# Antibody variants against bacterial ribosome hibernation promoting factor

The target, bacterial ribosome hibernation promoting factor: MQILITFKNVEPSDYLKTYVEEKLERLEKIMAAPGTADVVFQEEKQRKRVDVKLNGKGIEIHASEEGSAWNEAIDLVVDKVKKQLVRTKDKIQDHRPE

The starting antibody Fv, numbered sequentially along each chain: VH: QVQLVQSGAEVKKPGASVKVSCKASGYTFTSIDMNWVRQATGQGLEWMGWMDPKDGNTGYAQKFQGRVTMTRNTSISTAYMELSSLRSEDTAVYYCARYMEFKEGSGPYVEEVWGQGTTVTVSS VL: QSVLTQPPSVSAAPGQKVTISCSGSSSNIGRHLVYWYQQLPGTAPKLLIYSNNKRASGIPDRFSGSKSGTSATLGITGLQTGDEADYYCGTYDDASGIEFVFGGGTKLTVL

Here is the predicted structure of the unmutated complex.
């Protein structure tokens, strides 16, 4: 998966980049085709926010989550994207001929 | 602490099925995908597919599509891989493997866990 | 044959350095993260390298990974007899759906 990462009011972190890249790389298997993702890390006061925009063949998903720690925020947003991918896959499969 | 313990060796005849179990402990079973990989004697590693223990979703390698079924029982933290219509070339060691997890702590901490392997012998 | 090509074997003396190559294509190494695995005789594989060049927990810094274009390389310095093992590269391949693929493996002999 081709991934673009932006840090807004957050010091760039190789750890956070690696963490989210590994999580998103594994989601690509649900897409059944190569995809791209835009990830934005943003911190305001004590809130850690992660935005993900995922694009692929017939797929456009946007999700946002917050947490008290970065790993929590990433896990929540990735799970939200995964749920939307599974729902999209199920809708395509439900059009099966009888 | 994290462990994957697989069921014992199996001997099968061509055309039969085999179901290998993989019991997980030391982590939240539903939080991480389970993968199955096999290795024939003296050969390389071959990825078979993934299973998400949270919802039971799967994705299979095209080579095994139609012959493999990956399932789980969340109440006992156990994953299963069943391979049907066995042939002699299915003789291999079958591994379950949990994908890597980043643990909280001082610095980056990456852990990936493999089961001990289950030998399946298909002989006529 | 695997879509990822590795030399079948390499050898060197204790204390020396070796590199193990992994050649792929734009549908795998060119677009996806590369992983390296060590398999000691009679054991399950163990993750050495993830995200192209990051060492897994407990892996000494004499193991290194790199990626350029459609090829990846595992480097091992200060060879020890305990490094004698099979080594596999792995990555996702997206040419026909999305599947994980392993290289054919490289047997390292430490003489």
């Amino acid at each position: 998966m081709q991934i673009l990462i932006t840090f807004k009011n957050v010091e760039p972190s190789d750890y956070l980049k690696t963490y989210v890249e590994e999580k998103l790389e594994r989601l690509e298997k649900i897409m059944a085709a190569p995809g791209t993702a835009d990830v934005v890390f943003q911190e305001e006061k004590q809130r850690k926010r992660v935005d993900v925009k995922l694009n692929g063949k017939g797929i456009e998903i946007h999700a946002s989550e917050e947490g008290s720690a970065w790993n929590e925020a990433i896990d929540l947003v990735v799970d939200k994207v995964k749920k939307q991918l599974v729902r999209t896959k199920d809708k395509i499969q439900d059009h099966r001929p009888e | 602490q994290v462990q994957l313990v697989q069921s014992g060796a199996e001997v099968k005849k061509p055309g039969a099925s085999v179901k290998v179990s993989c019991k997980a402990s030391g982590y939240t079973f539903t939080s991480i995908d389970m993968n199955w990989v096999r290795q024939a004697t003296g050969q390389g590693l071959e990825w078979m597919g993934w299973m998400d223990p949270k919802d039971g979703n799967t994705g299979y390698a095209q080579k095994f599509q139609g012959r493999v079924t990956m399932t789980r029982n969340t109440s006992i933290s156990t994953a299963y891989m069943e391979l049907s219509s066995l042939r002699s070339e299915d003789t291999a060691v079958y591994y379950c493997a949990r994908y890597m997890e980043f643990k909280e702590g001082s610095g980056p901490y990456v852990e990936e866990v493999w089961g001990q392997g289950t030998t399946v012998t298909v002989s006529s | 044959q695997s879509v990822l090509t590795q030399p079948p074997s390499v050898s060197a003396a204790p204390g020396q350095k070796v590199t193990i190559s992994c050649s792929g294509s734009s549908s795998n190494i060119g677009r996806h993260l590369v992983y390296w695995y060590q398999q000691l005789p009679g054991t399950a594989p163990k993750l050495l390298i993830y995200s192209n060049n990051k060492r897994a927990s407990g892996i000494p810094d004499r193991f290194s990974g790199s990626k350029s274009g459609t090829s990846a390389t595992l480097g091992i310095t200060g060879l020890q007899t305990g490094d004698e093992a099979d080594y596999y590269c792995g990555t996702y391949d997206d040419a026909s759906g999305i599947e994980f693929v392993f290289g054919g493996g490289t047997k390292l002999t430490v003489l």

Binding was never measured, and every structure and outcome here came from computational prediction.

## VH N57L

The replacement N57L, in CDR-H2, was predicted to improve binding. VH Asn57 had only grazed the target's Val86, whereas leucine settled against the target's Ile30. Nearby, VH Asp55 gained a salt bridge to target Lys82.

Isoleucine and valine offer no side-chain hydrogen bonds to an amide, so a nonpolar residue was probably a better match for this patch. The candidate became the parent, the design on which further replacements were made.

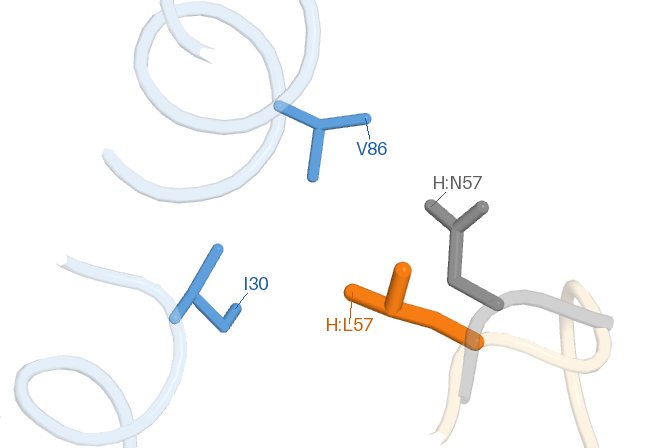
VH N57L beside target Ile30 and Val86, with the old side chain in gray, the new one in orange and the target's residues in blue. In every panel, a dashed line is a polar contact in that particular model; some don't hold up in repeat predictions, and the text doesn't count them.

## VL R31L

With R31L in CDR-L1, the candidate scored below the parent. VL Arg31 had made a backbone-to-backbone hydrogen bond with the target's Met1. Leucine kept that bond and added packing against target Gln2 and Pro34, while VL His32 came to rest on target Glu28.

However, VL Asp94 also ended up close to that glutamate. Repulsion between the two acids, with the arginine's positive charge gone from the neighborhood, may have outweighed the extra packing. The parent was retained.

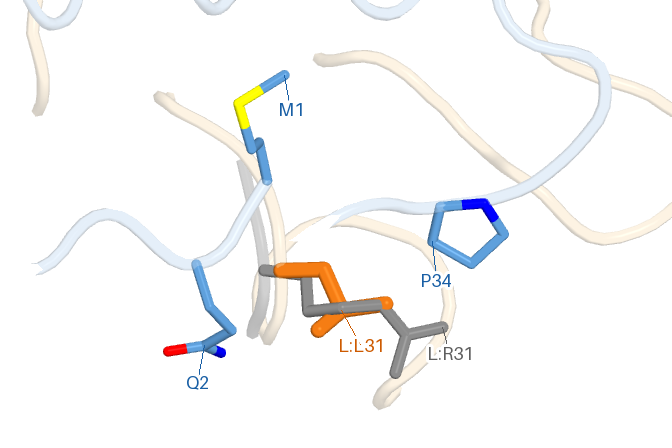
VL R31L with the target's Met1, Gln2 and Pro34.

## VH D33E + VL R31N

Pairing D33E in CDR-H1 with R31N in CDR-L1 was predicted to be advantageous. VH Asp33 had formed a salt bridge with target Lys29, and the glutamate, longer by one methylene, paired with target Arg26 instead. VL Asn31 preserved the backbone hydrogen bond to target Met1. Elsewhere, VL Ile98 picked up target Ala32, and VL Leu33 lost contact with target Glu21.

The longer acid may have reached the target's basic residues more comfortably, but neither replacement was tested alone, so the credit belongs to the pair. Both were carried forward.

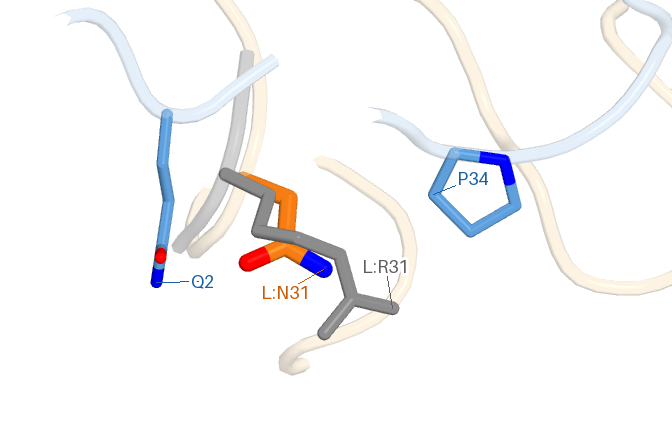
VL R31N near the target's Gln2 and Pro34.

## VL S51N

S51N, in CDR-L2, was predicted to impair binding severely. In the parent, VL Ser51 hydrogen-bonded to the target's Glu22 through both its backbone and its hydroxyl. The asparagine variant could not be placed reliably on the target, leaving no new contacts to interpret.

One possibility is that a larger polar group did not fit where serine had approached the glutamate so closely. Serine stayed.

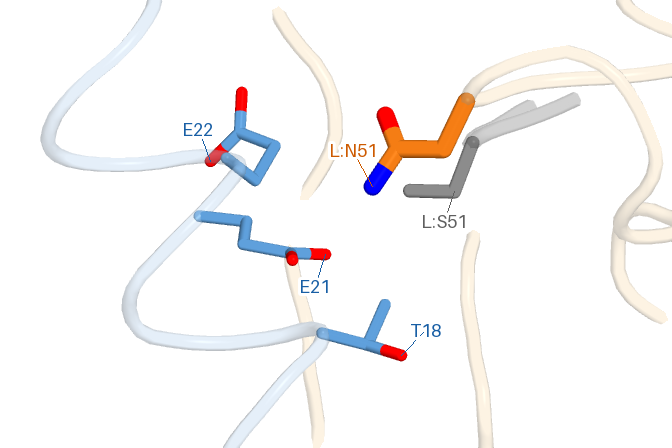
VL S51N with target Thr18, Glu21 and Glu22.

## VH F102Y

The CDR-H3 replacement F102Y scored about level with the parent. VH Phe102 had lain across the target's Thr18, Tyr19 and Glu22, and tyrosine kept the latter two. The candidate also lost the salt bridge from VH Glu33 to target Arg26, along with packing of VH Glu104 on target Asn71 and of VL Ile98 on target Ala32.

The contacts did not explain why these losses cost so little, though the shared aromatic ring may have supplied most of what this position needed. The parent kept phenylalanine.

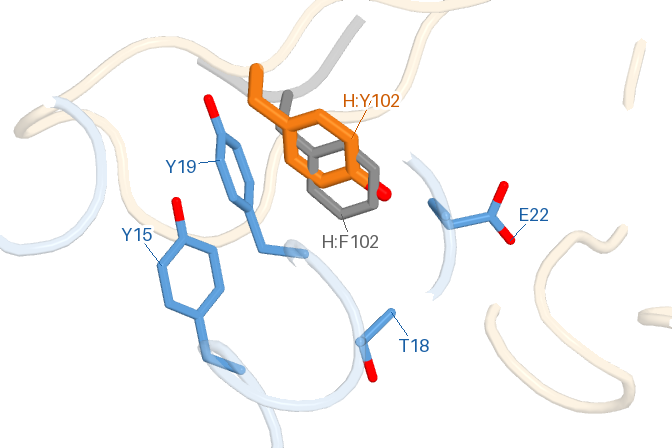
VH F102Y among the target's Tyr15, Thr18, Tyr19 and Glu22.

## VL L33H + VL I98W

Together, L33H in CDR-L1 and I98W in CDR-L3 were predicted to destabilize the complex greatly. VL Leu33 had rested against the target's Glu22 and Glu25, while histidine touched Glu21 and hydrogen-bonded to Glu22. VL Ile98 had spanned the target's Glu28, Lys29, Ala32 and Ala33, but tryptophan gave up both alanines. Packing also disappeared between VL His32 and target Glu25, and between VL Asp94 and target Pro34.

Rigid rings may have followed this surface less well than the branched aliphatic side chains did. The damage could not be assigned to either replacement, and neither was kept.

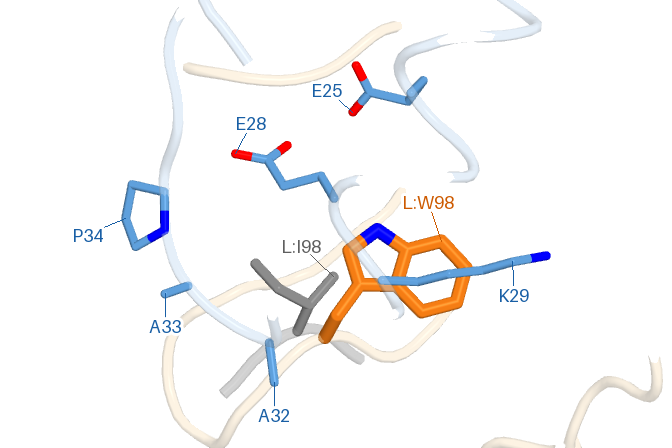
VL I98W with target Glu25, Glu28, Lys29, Ala32, Ala33 and Pro34.

## VH D55W

D55W, in CDR-H2, was predicted to be tolerated, with no clear gain or loss. The salt bridge from VH Asp55 to target Lys82 gave way to tryptophan packing against the target's Lys82, Lys83 and Val86. VL Leu33 regained target Glu21, but VH Leu57 came away from target Ile30.

Lysine has a long hydrocarbon stem beneath its charge, so it can partner a ring as well as an acid. Here the new packing seemed only to balance what was lost, and aspartate remained in the parent.

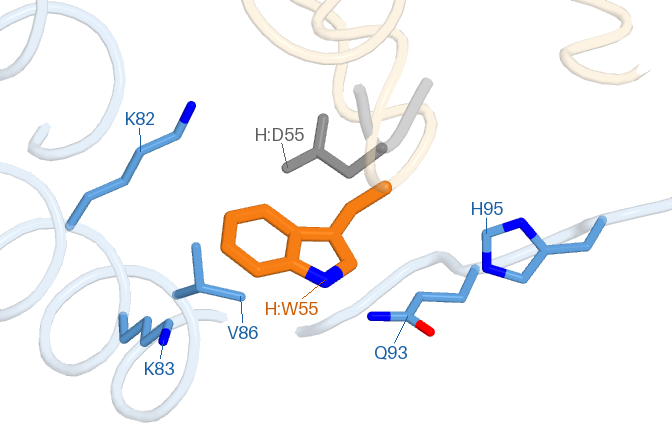
VH D55W with the target's Lys82, Lys83, Val86, Gln93 and His95.

## VH L57M

L57M, also in CDR-H2, was expected neither to help nor to hurt. Like VH Leu57, methionine contacted the target's Ile30, and it extended to Val86 as well. VL Leu33 gained target Glu21, while packing was lost between VH Glu104 and target Asn71, VL Tyr50 and target Thr18, and VL Tyr92 and target Lys29.

The tie suggested that nonpolar character mattered more here than exact shape. Leucine was retained.

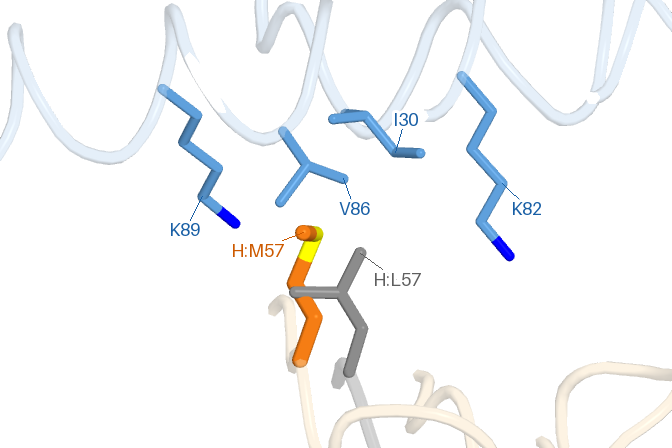
VH L57M near target Ile30, Lys82, Val86 and Lys89.

## VH Y99D

The candidate carrying Y99D in CDR-H3 scored above the parent. VH Tyr99 had simply leaned on the target's Arg26, whereas aspartate kept that contact and added a salt bridge. VL Tyr35 gained a hydrogen bond to the same arginine, and VH Glu104 gained packing on target Tyr15. VH Glu33 let go of Arg26 and was left paired with target Lys29, while VL His32 lost its packing on target Glu25.

A short acid probably suited the arginine better than a bulky neutral ring, and both basic residues on this stretch of target helix now had an acidic partner. This candidate became the parent.

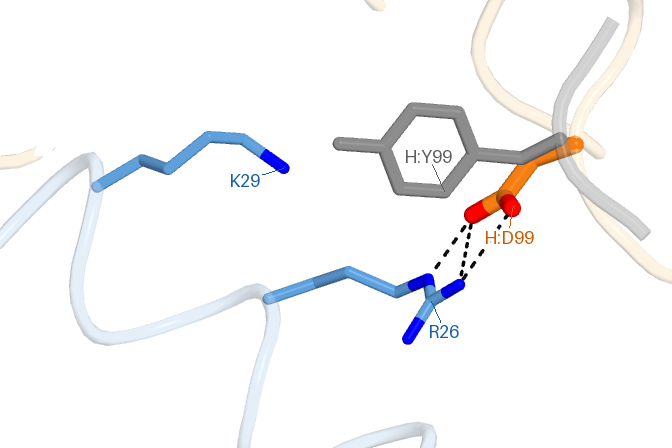
VH Y99D beside the target's Arg26 and Lys29.

## VL Y35K + VL S51A

The combination of Y35K in CDR-L1 and S51A in CDR-L2 was predicted to be highly damaging. VL Tyr35 had packed against target Glu22 and hydrogen-bonded to both it and target Arg26, but lysine found no lasting partner. VL Ala51 lost serine's hydrogen bonds and merely brushed the target's Thr18 and Glu22. The framework residue VL Tyr50 also lost Glu22, although VL Leu33 gained target Glu21.

Placing a positive charge near a glutamate did not guarantee a salt bridge. The pair most likely failed because it dismantled the network around target Glu22, and it was not carried forward.

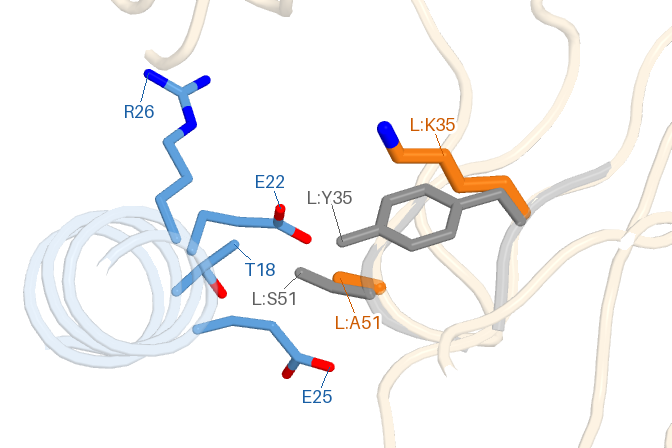
VL Y35K + VL S51A with target Thr18, Glu22, Glu25 and Arg26.

## VH E33D + VL S51A

E33D in CDR-H1, combined with S51A in CDR-L2, was expected to hurt. VH Asp33 maintained the salt bridge to target Lys29. VL Ala51 kept the backbone hydrogen bond to target Glu22 but had no hydroxyl to make the side-chain one. New packing appeared for VH Met100 on target Arg26, VL His32 on target Glu25 and VL Leu33 on target Glu21, while VL Tyr92 stopped packing on target Lys29.

The missing hydroxyl was a plausible cause, though the shorter acid could also have contributed. The parent stood.

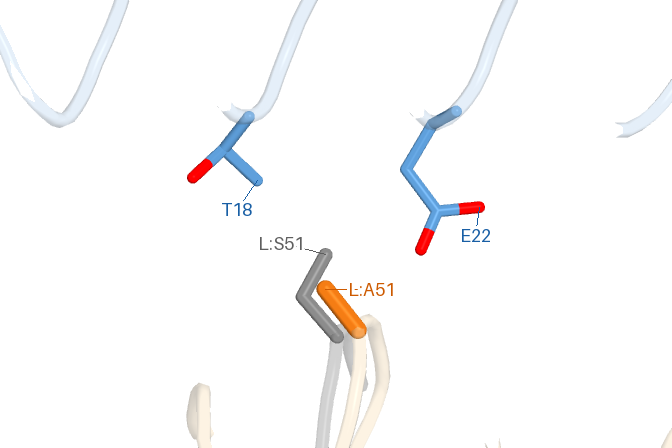
VL S51A next to the target's Thr18 and Glu22.

## VH E33L + VL S51G

At the same CDR-H1 and CDR-L2 positions, E33L + S51G scored far below the parent. VH Leu33 could not form glutamate's salt bridge and made only glancing contact with target Lys29. VL Gly51 held target Glu22 through its backbone alone. VL His32 gained a hydrogen bond to the backbone of target Met1, but VL Tyr35 lost its bond to target Arg26 and VH Glu104 left target Tyr15.

The drop was larger than with aspartate and alanine, which could reflect the lost negative charge, glycine's flexibility or both. Neither replacement was adopted.

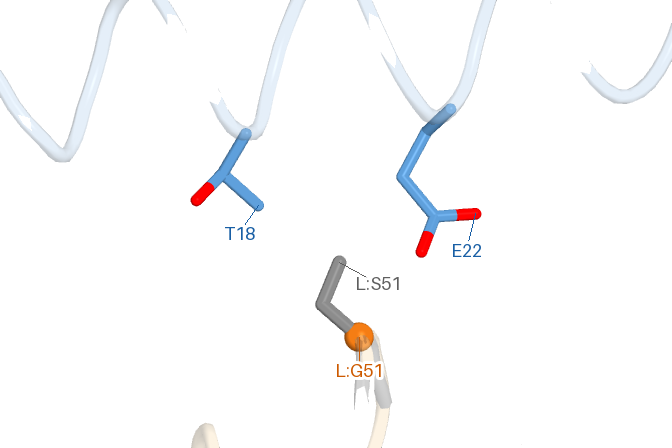
VL S51G with target Thr18 and Glu22.

## VL K54N

Predicted binding was essentially unchanged by K54N in CDR-L2. VL Lys54 had formed a salt bridge with the target's Asp14, while asparagine only skimmed target Thr18. No other contacts shifted.

Ion pairs that remain exposed to water often contribute little, which may have been the case here. With no advantage to the replacement, lysine stayed.

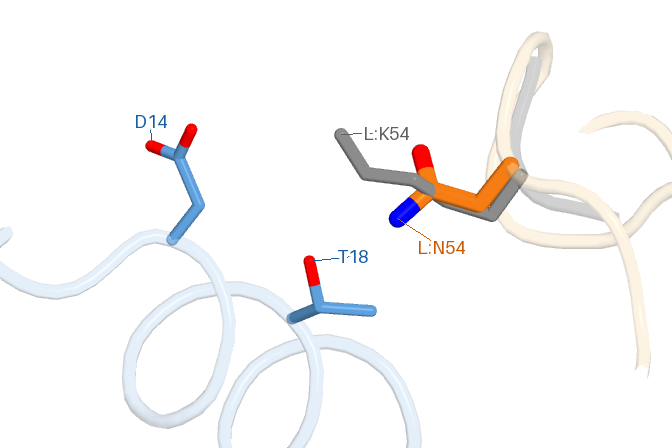
VL K54N near the target's Asp14 and Thr18.

## VL G30V + VL Y92K

G30V in CDR-L1 plus Y92K in CDR-L3 was predicted to impair binding. Neither glycine nor valine at VL position 30 engaged the target consistently. VL Tyr92 had packed against the target's Glu25 and Lys29 and hydrogen-bonded to the latter. Lysine left Lys29, formed salt bridges with target Glu25 and Glu28, and both packed on Glu25 and bonded to its backbone.

Meanwhile, VL Tyr35 lost target Arg26, VL Ile98 lost target Ala32 and VH Glu104 lost target Tyr15. The new ion pairs may not have repaid those losses, or valine may have strained a loop suited to glycine. The parent was unchanged.

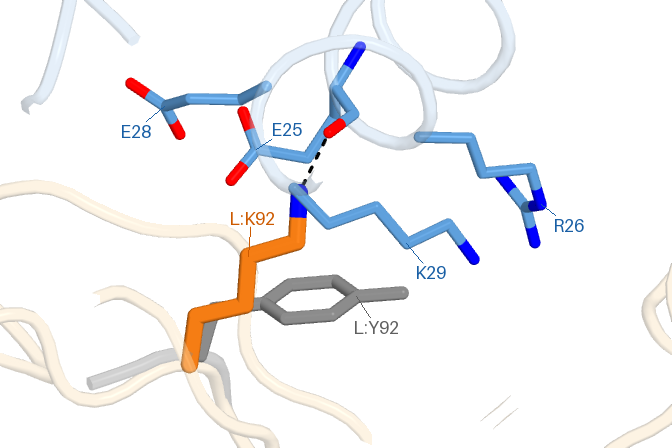
VL Y92K with target Glu25, Arg26, Glu28 and Lys29.

## VH L57D

The CDR-H2 replacement L57D was expected to hurt badly. Aspartate traded leucine's packing on target Ile30 for a salt bridge to target Lys89. VH Trp50 lost Ile30 too, VH Asp55 lost its salt bridge to target Lys82, and VH Glu104 lost target Tyr15.

At this position, leucine and methionine were comparable, asparagine scored below leucine, and aspartate scored far below it. That pattern pointed to a hydrophobic site where a charge was costly even with a partner in reach. Leucine remained.

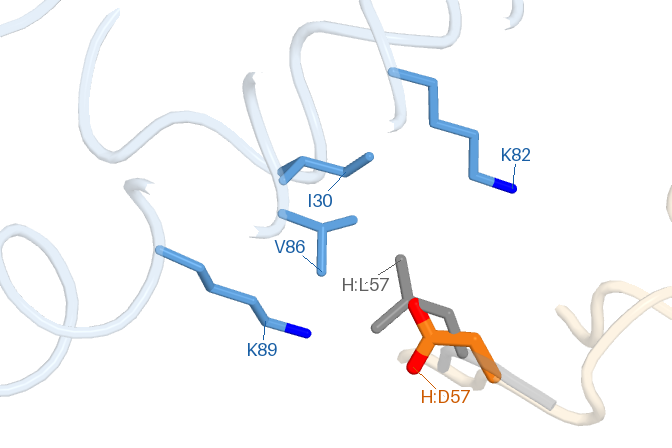
VH L57D among the target's Ile30, Lys82, Val86 and Lys89.

## VL H32Y

With H32Y in CDR-L1, the candidate scored far below the parent. VL His32 had hydrogen-bonded to the target's Glu25 and Glu28. The tyrosine variant yielded no trustworthy binding arrangement, so its contacts were unknown.

Histidine's compact ring carries two nitrogens, and a longer side chain with a single hydroxyl may have been unable to serve both acids. Histidine was kept.

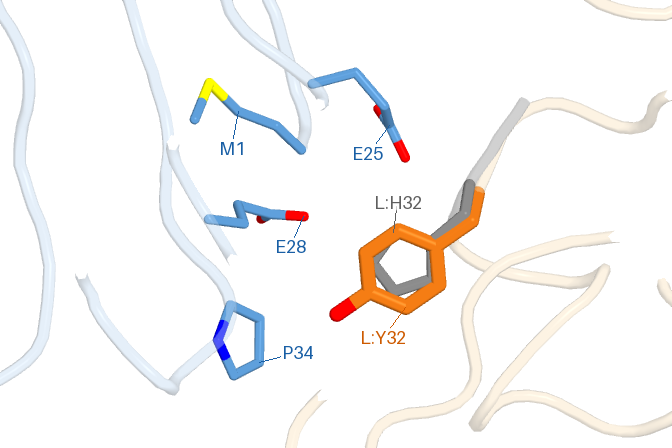
VL H32Y laid onto the parent's pose, with target Met1, Glu25, Glu28 and Pro34.

## VH D33E + VH N57L + VH Y99D + VL R31N

The best design overall carried these four replacements. It scored far above the starting antibody, and its interface was predicted with confidence.

Its sequence: VH: QVQLVQSGAEVKKPGASVKVSCKASGYTFTSIEMNWVRQATGQGLEWMGWMDPKDGLTGYAQKFQGRVTMTRNTSISTAYMELSSLRSEDTAVYYCARDMEFKEGSGPYVEEVWGQGTTVTVSS VL: QSVLTQPPSVSAAPGQKVTISCSGSSSNIGNHLVYWYQQLPGTAPKLLIYSNNKRASGIPDRFSGSKSGTSATLGITGLQTGDEADYYCGTYDDASGIEFVFGGGTKLTVL

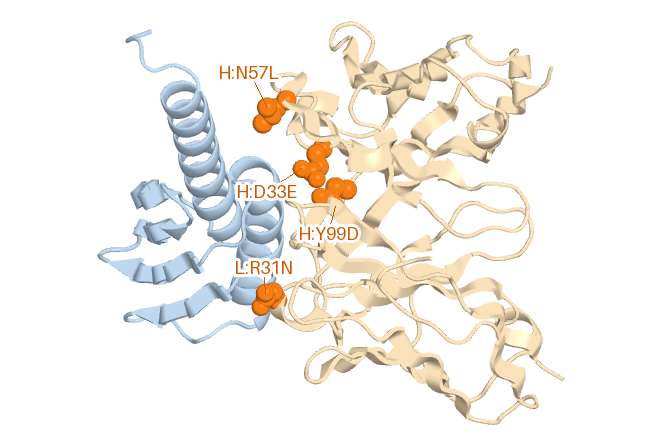
The whole final complex, with the target in pale blue, the antibody in pale orange and the side chains that differ from the start as orange spheres.

## What the predictions favored

Along the target's acidic helical face, the predictions favored closely fitted hydrogen bonding: VL Ser51 and VL Tyr35 at Glu22, and VL His32 at Glu25 and Glu28. Enlarging the serine to asparagine or the histidine to tyrosine was enough for a large predicted loss. Every candidate that removed the serine hydroxyl also scored lower, although alanine and glycine, like the replacement of VL Tyr35, were tested only in pairs.

The target's basic residues Arg26 and Lys29 were best served by acids, VH Asp99 and VH Glu33 respectively, with the cleaner evidence for Asp99. Target Ile30 called for a nonpolar side chain, leucine or methionine, at VH position 57 alongside VH Trp50. The best model also placed an aromatic ring at VH 102 against target Tyr19, used VL Leu33, Tyr92 and Ile98 for packing, and held target Met1 through the backbone of VL Asn31. VH 55 and VL 54 were more forgiving, each giving up a salt bridge at no clear cost.

The predictions argued against an acid at VH 57, leucine at VL 31, and the pairing of bulky rings at VL 33 and VL 98. They favored a new salt bridge where it joined the existing network, as at target Arg26, and disfavored candidates that gained one at the expense of packing around target Lys29 and Ile30.